# Side chains at the interface with an Imm33-like domain

A tyrosine on a strand of the target, an Imm33-like domain-containing protein from bacteria, lies where the third and fourth helices of a 94-residue minibinder come together. Around it are leucines, prolines and an acidic loop.

Target sequence: MEDSEVIRKQRTVCHRYSARFEPAAAGLKVGIARNVREGILPINGLRHPPAGNTTGWYIWAGEELSEDPDFFYPLHVEHLGEWCPEVLRFLGLPPGWRFLIAGDYEDAWEDQSLIDV

Starting binder: GLTPAEREEARQLYMVAEILVRRLDRLAEAVEMTPAERRAREEAIAEWRRRKGGWEELSARERERIYRRLRDAVSALQMKLFREVYPDQFAHLQ

Predicted complex (target, then binder):
């Protein structure tokens, strides 16, 4: 992961959406669906509060979540650029945030329900 | 008229809105909705259906508002599904 370039883009995204910057450490994990590599739109992300070795991020593609409990696989942040580089700029958004990417279109927003468990 | 960049942005948002409508249909099959959630879904889809025929003639602000309405309806149902299907998601990522 090119830290300085990725961090700069993450800070830009946080500034764009008026969010504080809370980076996801390279050695921590995201949950990622294999379908992010299939060219399916949109790419979705949401961030729960971190726990243990996780960033709290879950990333998947397409119109629906699978009911398969193994839908999300653990992946260290440092390998995410090999899988789904287009999401890297969003990983600095804090817990409670979501994003959506569809081609050149992007959106990010705070979803308090991710925090209110 | 829209500039070429504005037209492309409007087309991308149209595509996203269509995806969100299909996602709402799928989520409605997957979760049990409260009356408020059902009403929010129905109202967001109804507005999309009314306005999509003149999509490029809407202001960017109006297009974003329609999109956000769909987005928020999707978000509420997705979180319900997420909690039902992945209650121990952090345990799986350890």
């Amino acid at each position: 992961m090119e830290d300085s370039e990725v961090i700069r883009k993450q800070r830009t995204v946080c500034h764009r959406y008026s969010a504080r910057f809370e980076p996801a450490a390279a050695g921590l994990k995201v949950g990622i669906a294999r379908n992010v590599r299939e060219g399916i739109l949109p790419i979705n992300g949401l961030r729960h509060p971190p726990a243990g070795n996780t960033t709290g991020w879950y990333i998947w593609a397409g119109e629906e979540l699978s009911e398969d409990p193994d839908f999300f696989y653990p992946l260290h942040v440092e390998h995410l650029g090999e899988w789904c580089p287009e999401v890297l700029r969003f990983l600095g958004l804090p817990p409670g945030w979501r994003f959506l990417i569809a081609g050149d279109y992007e959106d990010a927003w705070e979803d308090q329900s991710l925090i209110d468990v | 008229g829209l500039t070429p960049a504005e037209r492309e942005e409007a087309r991308q948002l149209y595509m996203v809105a269509e995806i969100l409508v299909r996602r709402l249909d799928r989520l409605a099959e997957a979760v049990e909705m409260t009356p408020a959630e059902r009403r929010a879904r129905e109202e967001a889809i109804a507005e999309w259906r009314r306005r999509k025929g003149g999509w490029e003639e809407l202001s960017a602000r109006e297009r974003e508002r329609i999109y956000r309405r769909l987005r928020d309806a999707v978000s509420a149902l997705q979180m319900k599904l997420f909690r039902e299907v992945y209650p121990d998601q952090f345990a799986h990522l350890q």

All structures and outcomes here are computed, and none has been checked by experiment. Each variant is made from the parent, meaning the best design so far, and compared with it.

## Helix 3 and its neighbours

Would you expect swapping binder Tyr67 to Arg and Arg71 to Glu to loosen the hold on the target? Yes, the predicted hold is far looser. In the parent, Tyr67 lies against target Tyr105 and hydrogen-bonds to target Asp107, while Arg71 forms a salt bridge with that aspartate and rests on target Trp109. The variant cannot be placed reliably on the target. Repulsion between Glu71 and the aspartate is a plausible cause, but the swaps cannot be judged separately.

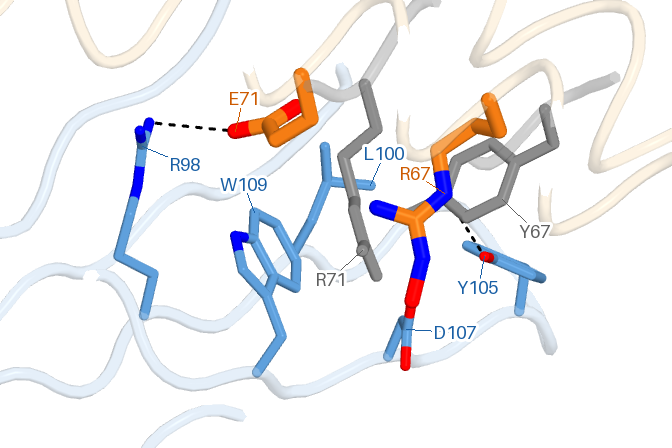
Binder Tyr67 to Arg and Arg71 to Glu, with old side chains gray, new ones orange, and target residues including Tyr105, Asp107 and Trp109 blue. Only one of the repeated predictions is pictured each time, with dashes for its possible hydrogen bonds; the text goes by what most predictions agree on, which may be fewer bonds.

Does binding get worse or better with binder Glu9 to His and Gln89 to Pro? Better, the prediction says. Glu9 has no lasting partner, whereas His9 meets target Tyr105. Pro89 keeps the glutamine's contact with target Tyr58, adds a backbone hydrogen bond to it and reaches target His48. Closer packing at either position could explain the gain, and both swaps carry forward.

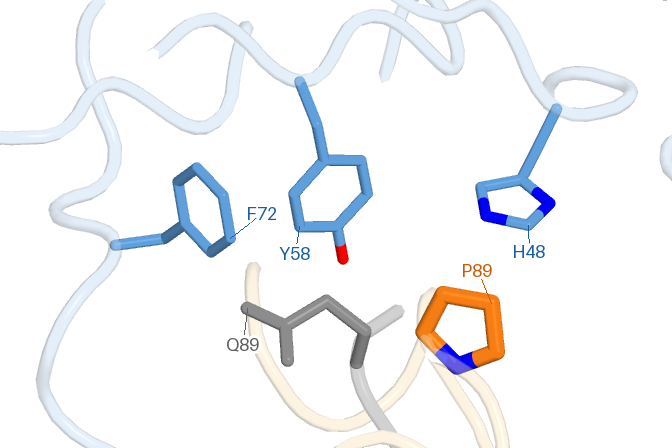
Binder Gln89 to Pro beside target His48, Tyr58 and Phe72.

Should binder Phe82 to Met be avoided? Not necessarily; it is modelled as about neutral. Phe82 sits among target Leu46, His48, Tyr58, Leu65 and Phe72. Methionine loses Leu46 and His48 but keeps the rest, suggesting that a flexible nonpolar chain can stand in for the ring. The parent keeps Phe82.

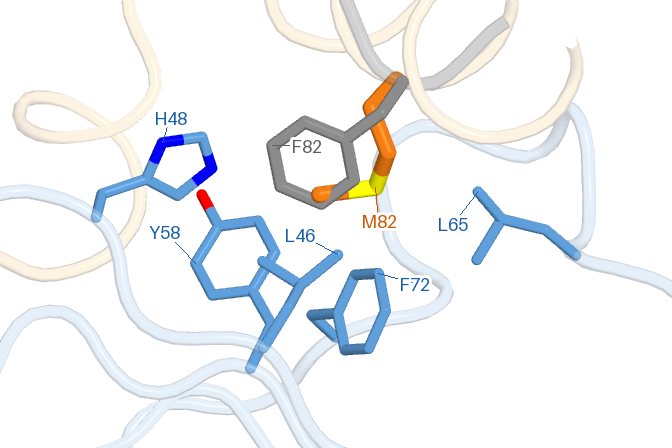
Binder Phe82 to Met among target Leu46, His48, Tyr58, Leu65 and Phe72.

How does a binder with Glu64 to Gln and Arg83 to Pro compare with the parent? It is predicted to fall far short. Binder Glu64 only grazes target Tyr105, while Arg83 hydrogen-bonds to the backbone of target Ser113. No dependable bound structure emerges for the variant. Proline cannot donate that bond and may distort helix 3, which makes it the likelier culprit, though it is not tested alone.

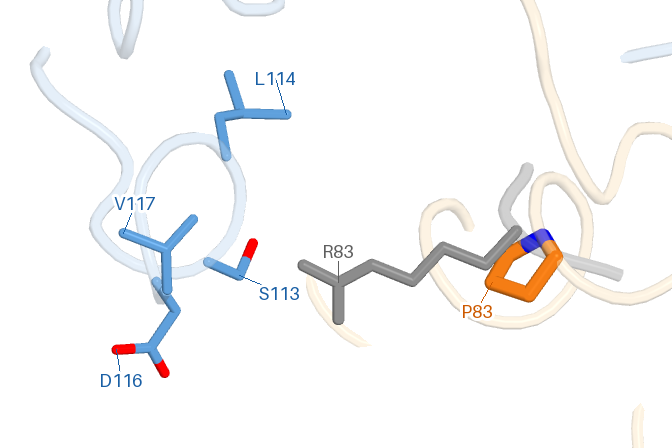
Binder Arg83 to Pro near target Ser113, Leu114 and Asp116.

## Helix 1 at the acidic loop

Is swapping binder Arg26 to Met likely to weaken the grip? Yes, the computed grip weakens. Arg26 lies along target Glu64 and forms a salt bridge with it. Methionine touches target Glu63 and Glu64 but brings no charge, so contact alone seems a poor substitute for the ion pair.

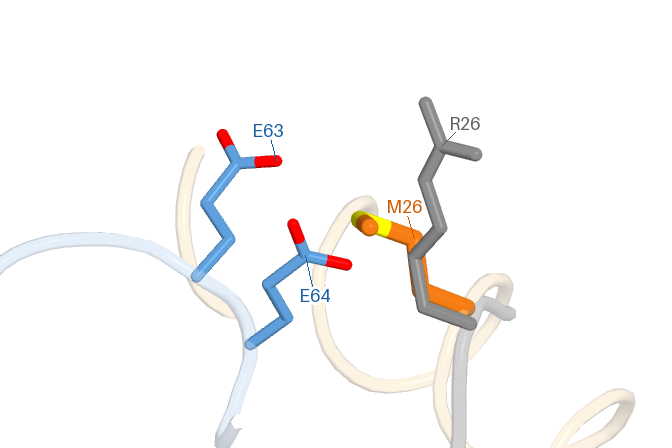
Binder Arg26 to Met facing target Glu63 and Glu64.

## Helix 4 and the end of helix 3

Is binding worse or better with binder Phe90 to Asn? Far better, by prediction. The phenylalanine rests on target Pro49, Pro50 and Ala51. Asparagine still fits against Pro50 and Ala51, and it hydrogen-bonds to target Thr54 and the backbone of Pro49. This loop apparently rewards a small amide that can pair with its polar groups, even though binder Phe82 and Leu93 lose some packing. Asn90 joins the parent.

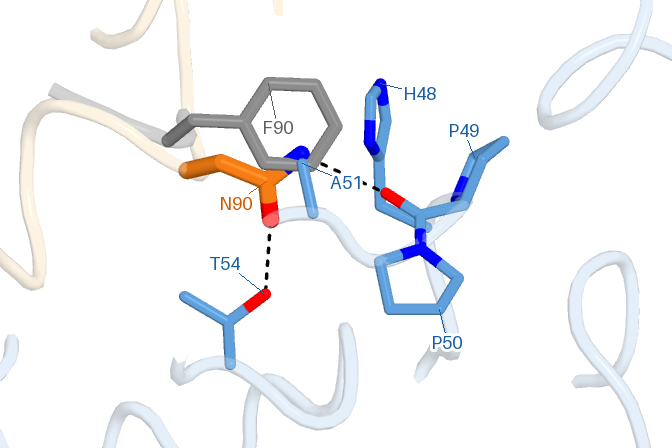
Binder Phe90 to Asn at target Pro49, Pro50, Ala51 and Thr54.

Should a designer steer clear of binder Glu84 to Arg with Leu93 to Ile? No, the pair boosts predicted binding. Glu84 has no settled contact, but Arg84 forms a salt bridge with target Glu67, suiting the acidic loop. Ile93 keeps the leucine's contacts with target Val30, Gly31, Tyr58 and Pro74 and adds Thr54, while its backbone loses a hydrogen bond to target Lys29. Either swap may be responsible, and both are kept.

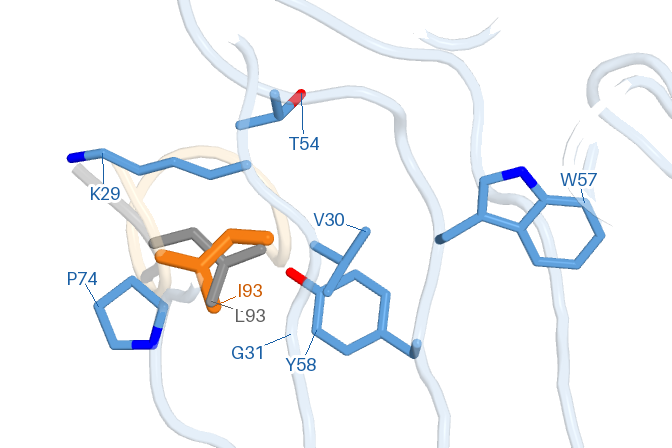
Binder Leu93 to Ile among target Lys29, Val30, Gly31, Thr54, Tyr58 and Pro74.

How does binder Phe82 to Asp measure up against the parent? It is expected to perform far worse. In this parent, the ring nestles against target Leu46, Tyr58 and Leu65, whereas aspartate merely brushes Leu46. Given that methionine is tolerated, the pocket seems to need nonpolar bulk, which a short, charged side chain cannot supply.

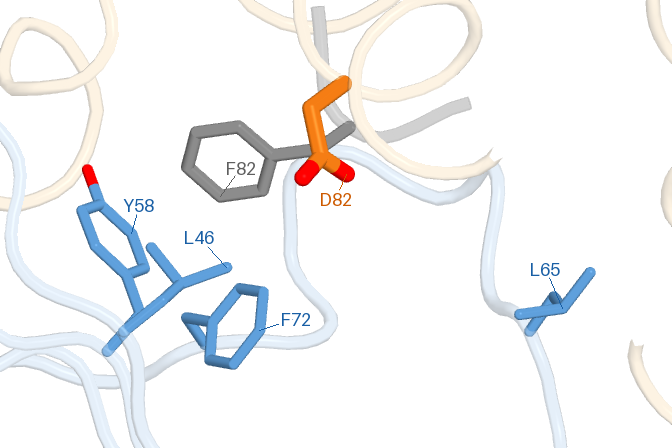
Binder Phe82 to Asp with target Leu46, Tyr58, Leu65 and Phe72.

## The face formed by helices 1 and 3

Would you expect binder Val16 to Tyr and Arg83 to His to loosen the hold? Yes, in the model it loosens greatly. Tyr16 retains the valine's contacts with target Leu100 and Tyr105 and adds Ala102. His83 only skims the target, losing the arginine's hydrogen bonds to the backbone of target Ser113, Leu114 and Asp116. Both variants that replace Arg83 fare badly, which suggests it matters, but each carries another swap, and crowding by the tyrosine remains possible.

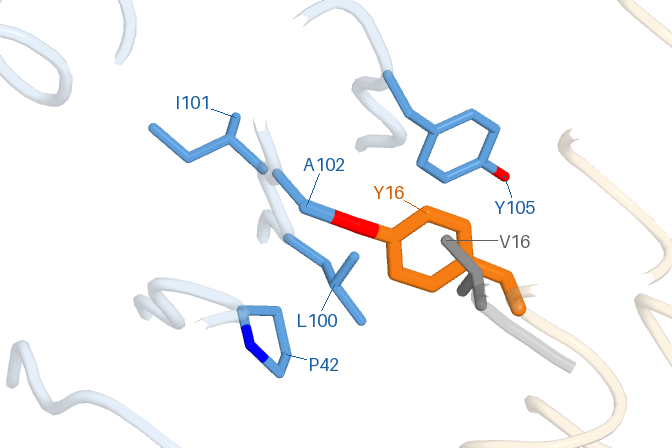
Binder Val16 to Tyr near target Leu100, Ala102 and Tyr105.

Which way does binding move with binder Arg23 to Met? It is predicted to improve. Arg23 hydrogen-bonds to target Asn44 and the backbone of target Gly62 and Glu63. Methionine gives up those bonds, stays against Glu63 and gains target Pro42. Perhaps the arginine's bonds do not repay the cost of stripping water from its charge. Met23 carries forward.

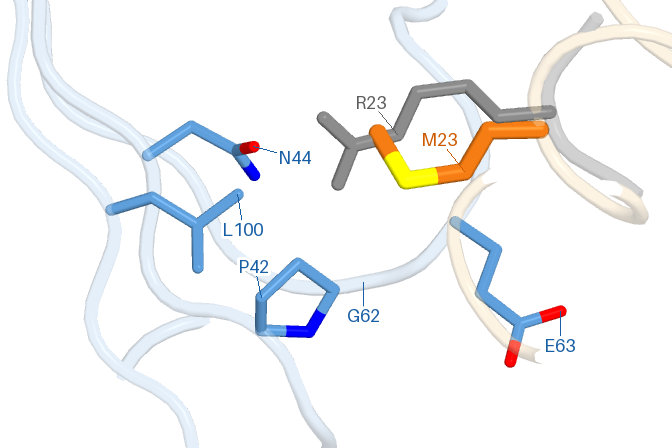
Binder Arg23 to Met beside target Pro42, Asn44, Gly62 and Glu63.

Is binder Ile19 to Ser a swap to avoid? Not necessarily; computed binding is about the same. Isoleucine touches target Pro42 and Glu63, while serine leaves the proline and hydrogen-bonds to the glutamate. The new bond may offset the lost packing. Ile19 stays.

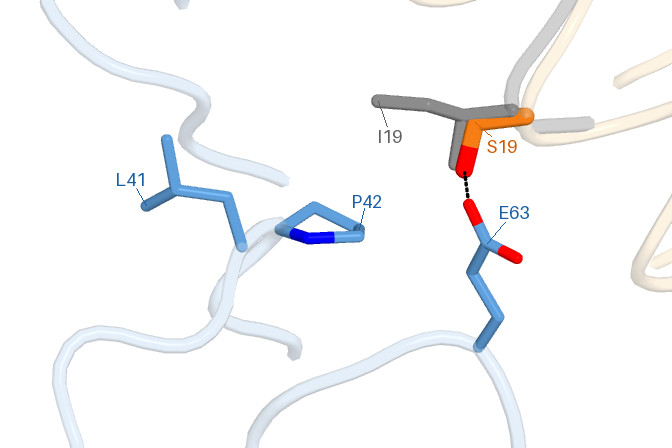
Binder Ile19 to Ser near target Leu41, Pro42 and Glu63.

How does binder Leu81 to Val fare against the parent? It probably matches it in predicted binding. Leucine spans target Leu65 and Glu67, and the shorter valine reaches only Leu65, so the contact with the glutamate appears dispensable. The parent is unchanged.

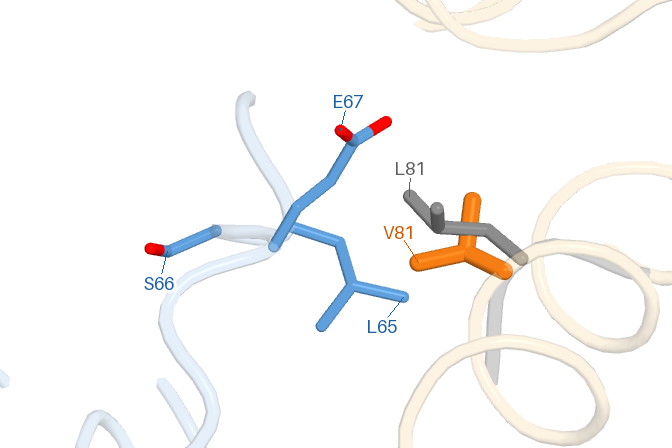
Binder Leu81 to Val alongside target Leu65, Ser66 and Glu67.

Would binder Met23 to Asn and Arg84 to Lys slacken the grip? Yes, the modelled grip slackens. Lys84 preserves the arginine's salt bridge with target Glu67. Asn23 gains a hydrogen bond to the backbone of target Glu63 but loses the methionine's contact with target Pro42. That points toward position 23, although this variant alone cannot settle the matter.

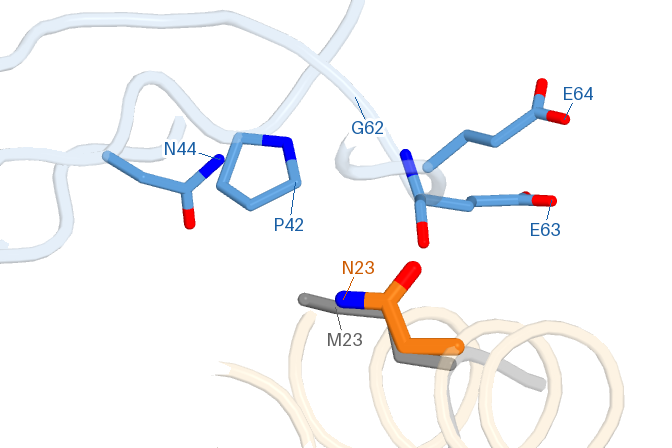
Binder Met23 to Asn with target Pro42, Gly62 and Glu63.

Does binder Met15 to Arg make binding worse or better? Most likely neither, according to the prediction. Met15 leans on target Ala102, while arginine finds no consistent partner. The methionine's contact seems to contribute little, but with nothing gained the parent retains it.

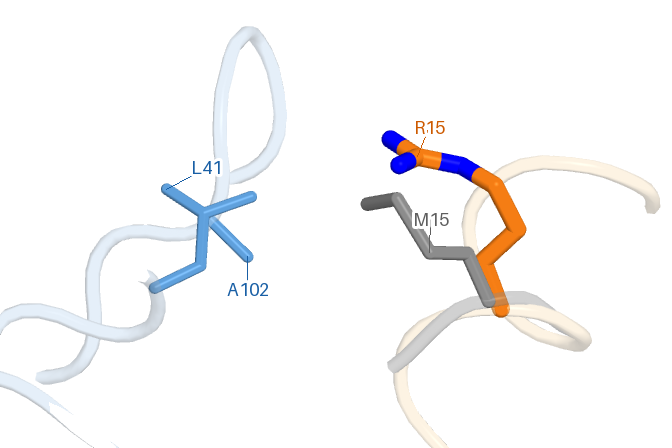
Binder Met15 to Arg near target Leu41 and Ala102.

Should binder Gln78 to Tyr be avoided? Yes, predicted binding drops. Glutamine hydrogen-bonds to target Arg98, and tyrosine trades that bond for packing against target Leu46, Trp60 and Leu65. Contacts along helix 1 also shift, with binder Met23 leaving target Pro42. The lost bond, or the adjustment needed to fit the ring, may outweigh the added packing.

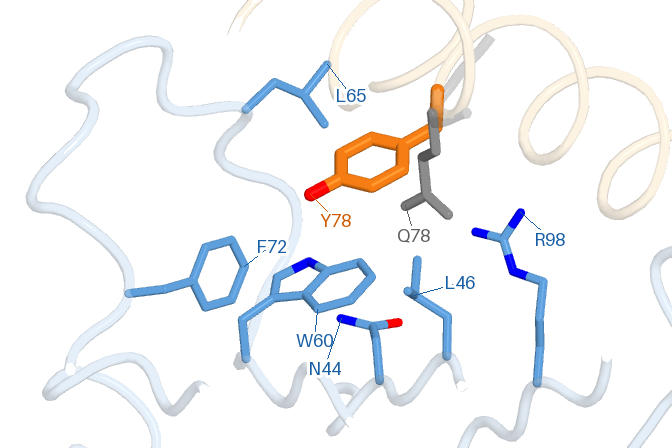
Binder Gln78 to Tyr among target Leu46, Trp60, Leu65 and Arg98.

How does binder Met23 to Asn, on its own, compare with the parent? It is expected to underperform. Asparagine stays against target Glu63 but again loses target Pro42, so this swap is costly even without Lys84. Methionine outranks both arginine and asparagine here, consistent with a preference for nonpolar contact with the proline.

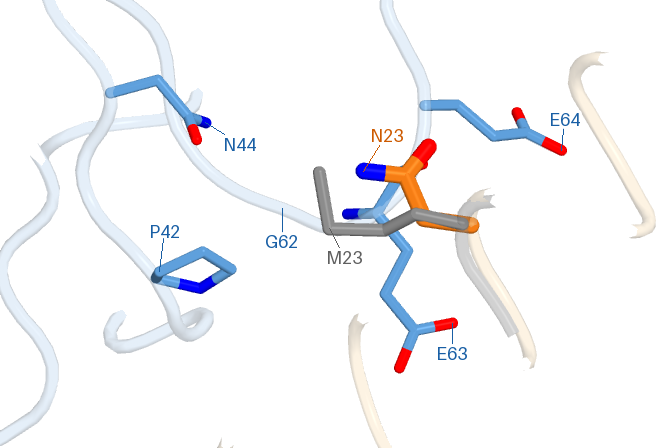
Binder Met23 to Asn beside target Pro42, Asn44 and Glu63.

## The whole interface

The best design is the variant that introduces Met23, and it is predicted to bind far better than the start. It carries Glu9 to His, Arg23 to Met, Glu84 to Arg, Gln89 to Pro, Phe90 to Asn and Leu93 to Ile.

Final binder: GLTPAEREHARQLYMVAEILVRMLDRLAEAVEMTPAERRAREEAIAEWRRRKGGWEELSARERERIYRRLRDAVSALQMKLFRRVYPDPNAHIQ

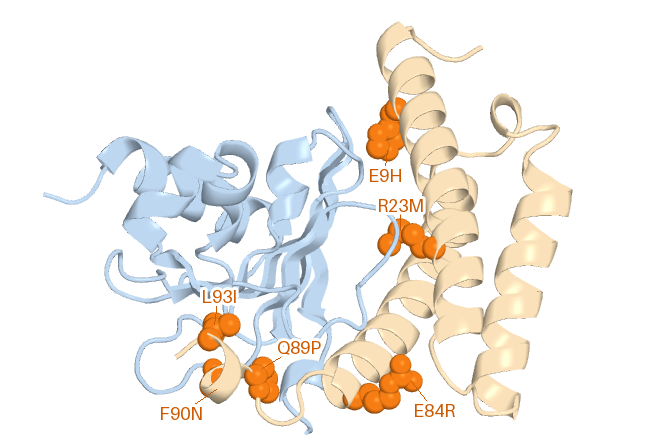
The final complex, with the target pale blue, the binder pale orange and side chains that differ from the start as orange spheres.

The predictions favor nonpolar bulk, phenylalanine or methionine, at binder position 82 beside target Tyr58, and a small hydrogen-bonding amide at position 90 beside target Thr54. Binder Pro89 and Ile93 also surround that tyrosine, and His9 meets target Tyr105, though each is supported only as part of a pair of swaps.

Along the target's acidic loop, the predictions favor positive charge at binder position 26 and possibly 84, but methionine at 23, where target Pro42 is within reach. They also favor keeping the polar contacts of helix 3: binder Tyr67 and Arg71 with target Asp107, Gln78 with target Arg98, and probably Arg83 with the backbone of target Ser113. Binder positions 15, 19 and 81 tolerate the swaps tried.

The binder choices to avoid, on these predictions, are aspartate at 82, tyrosine at 78, asparagine at 23 and loss of the charge at 26. Paired swaps also argue, less directly, against an acid at 71 and proline within helix 3.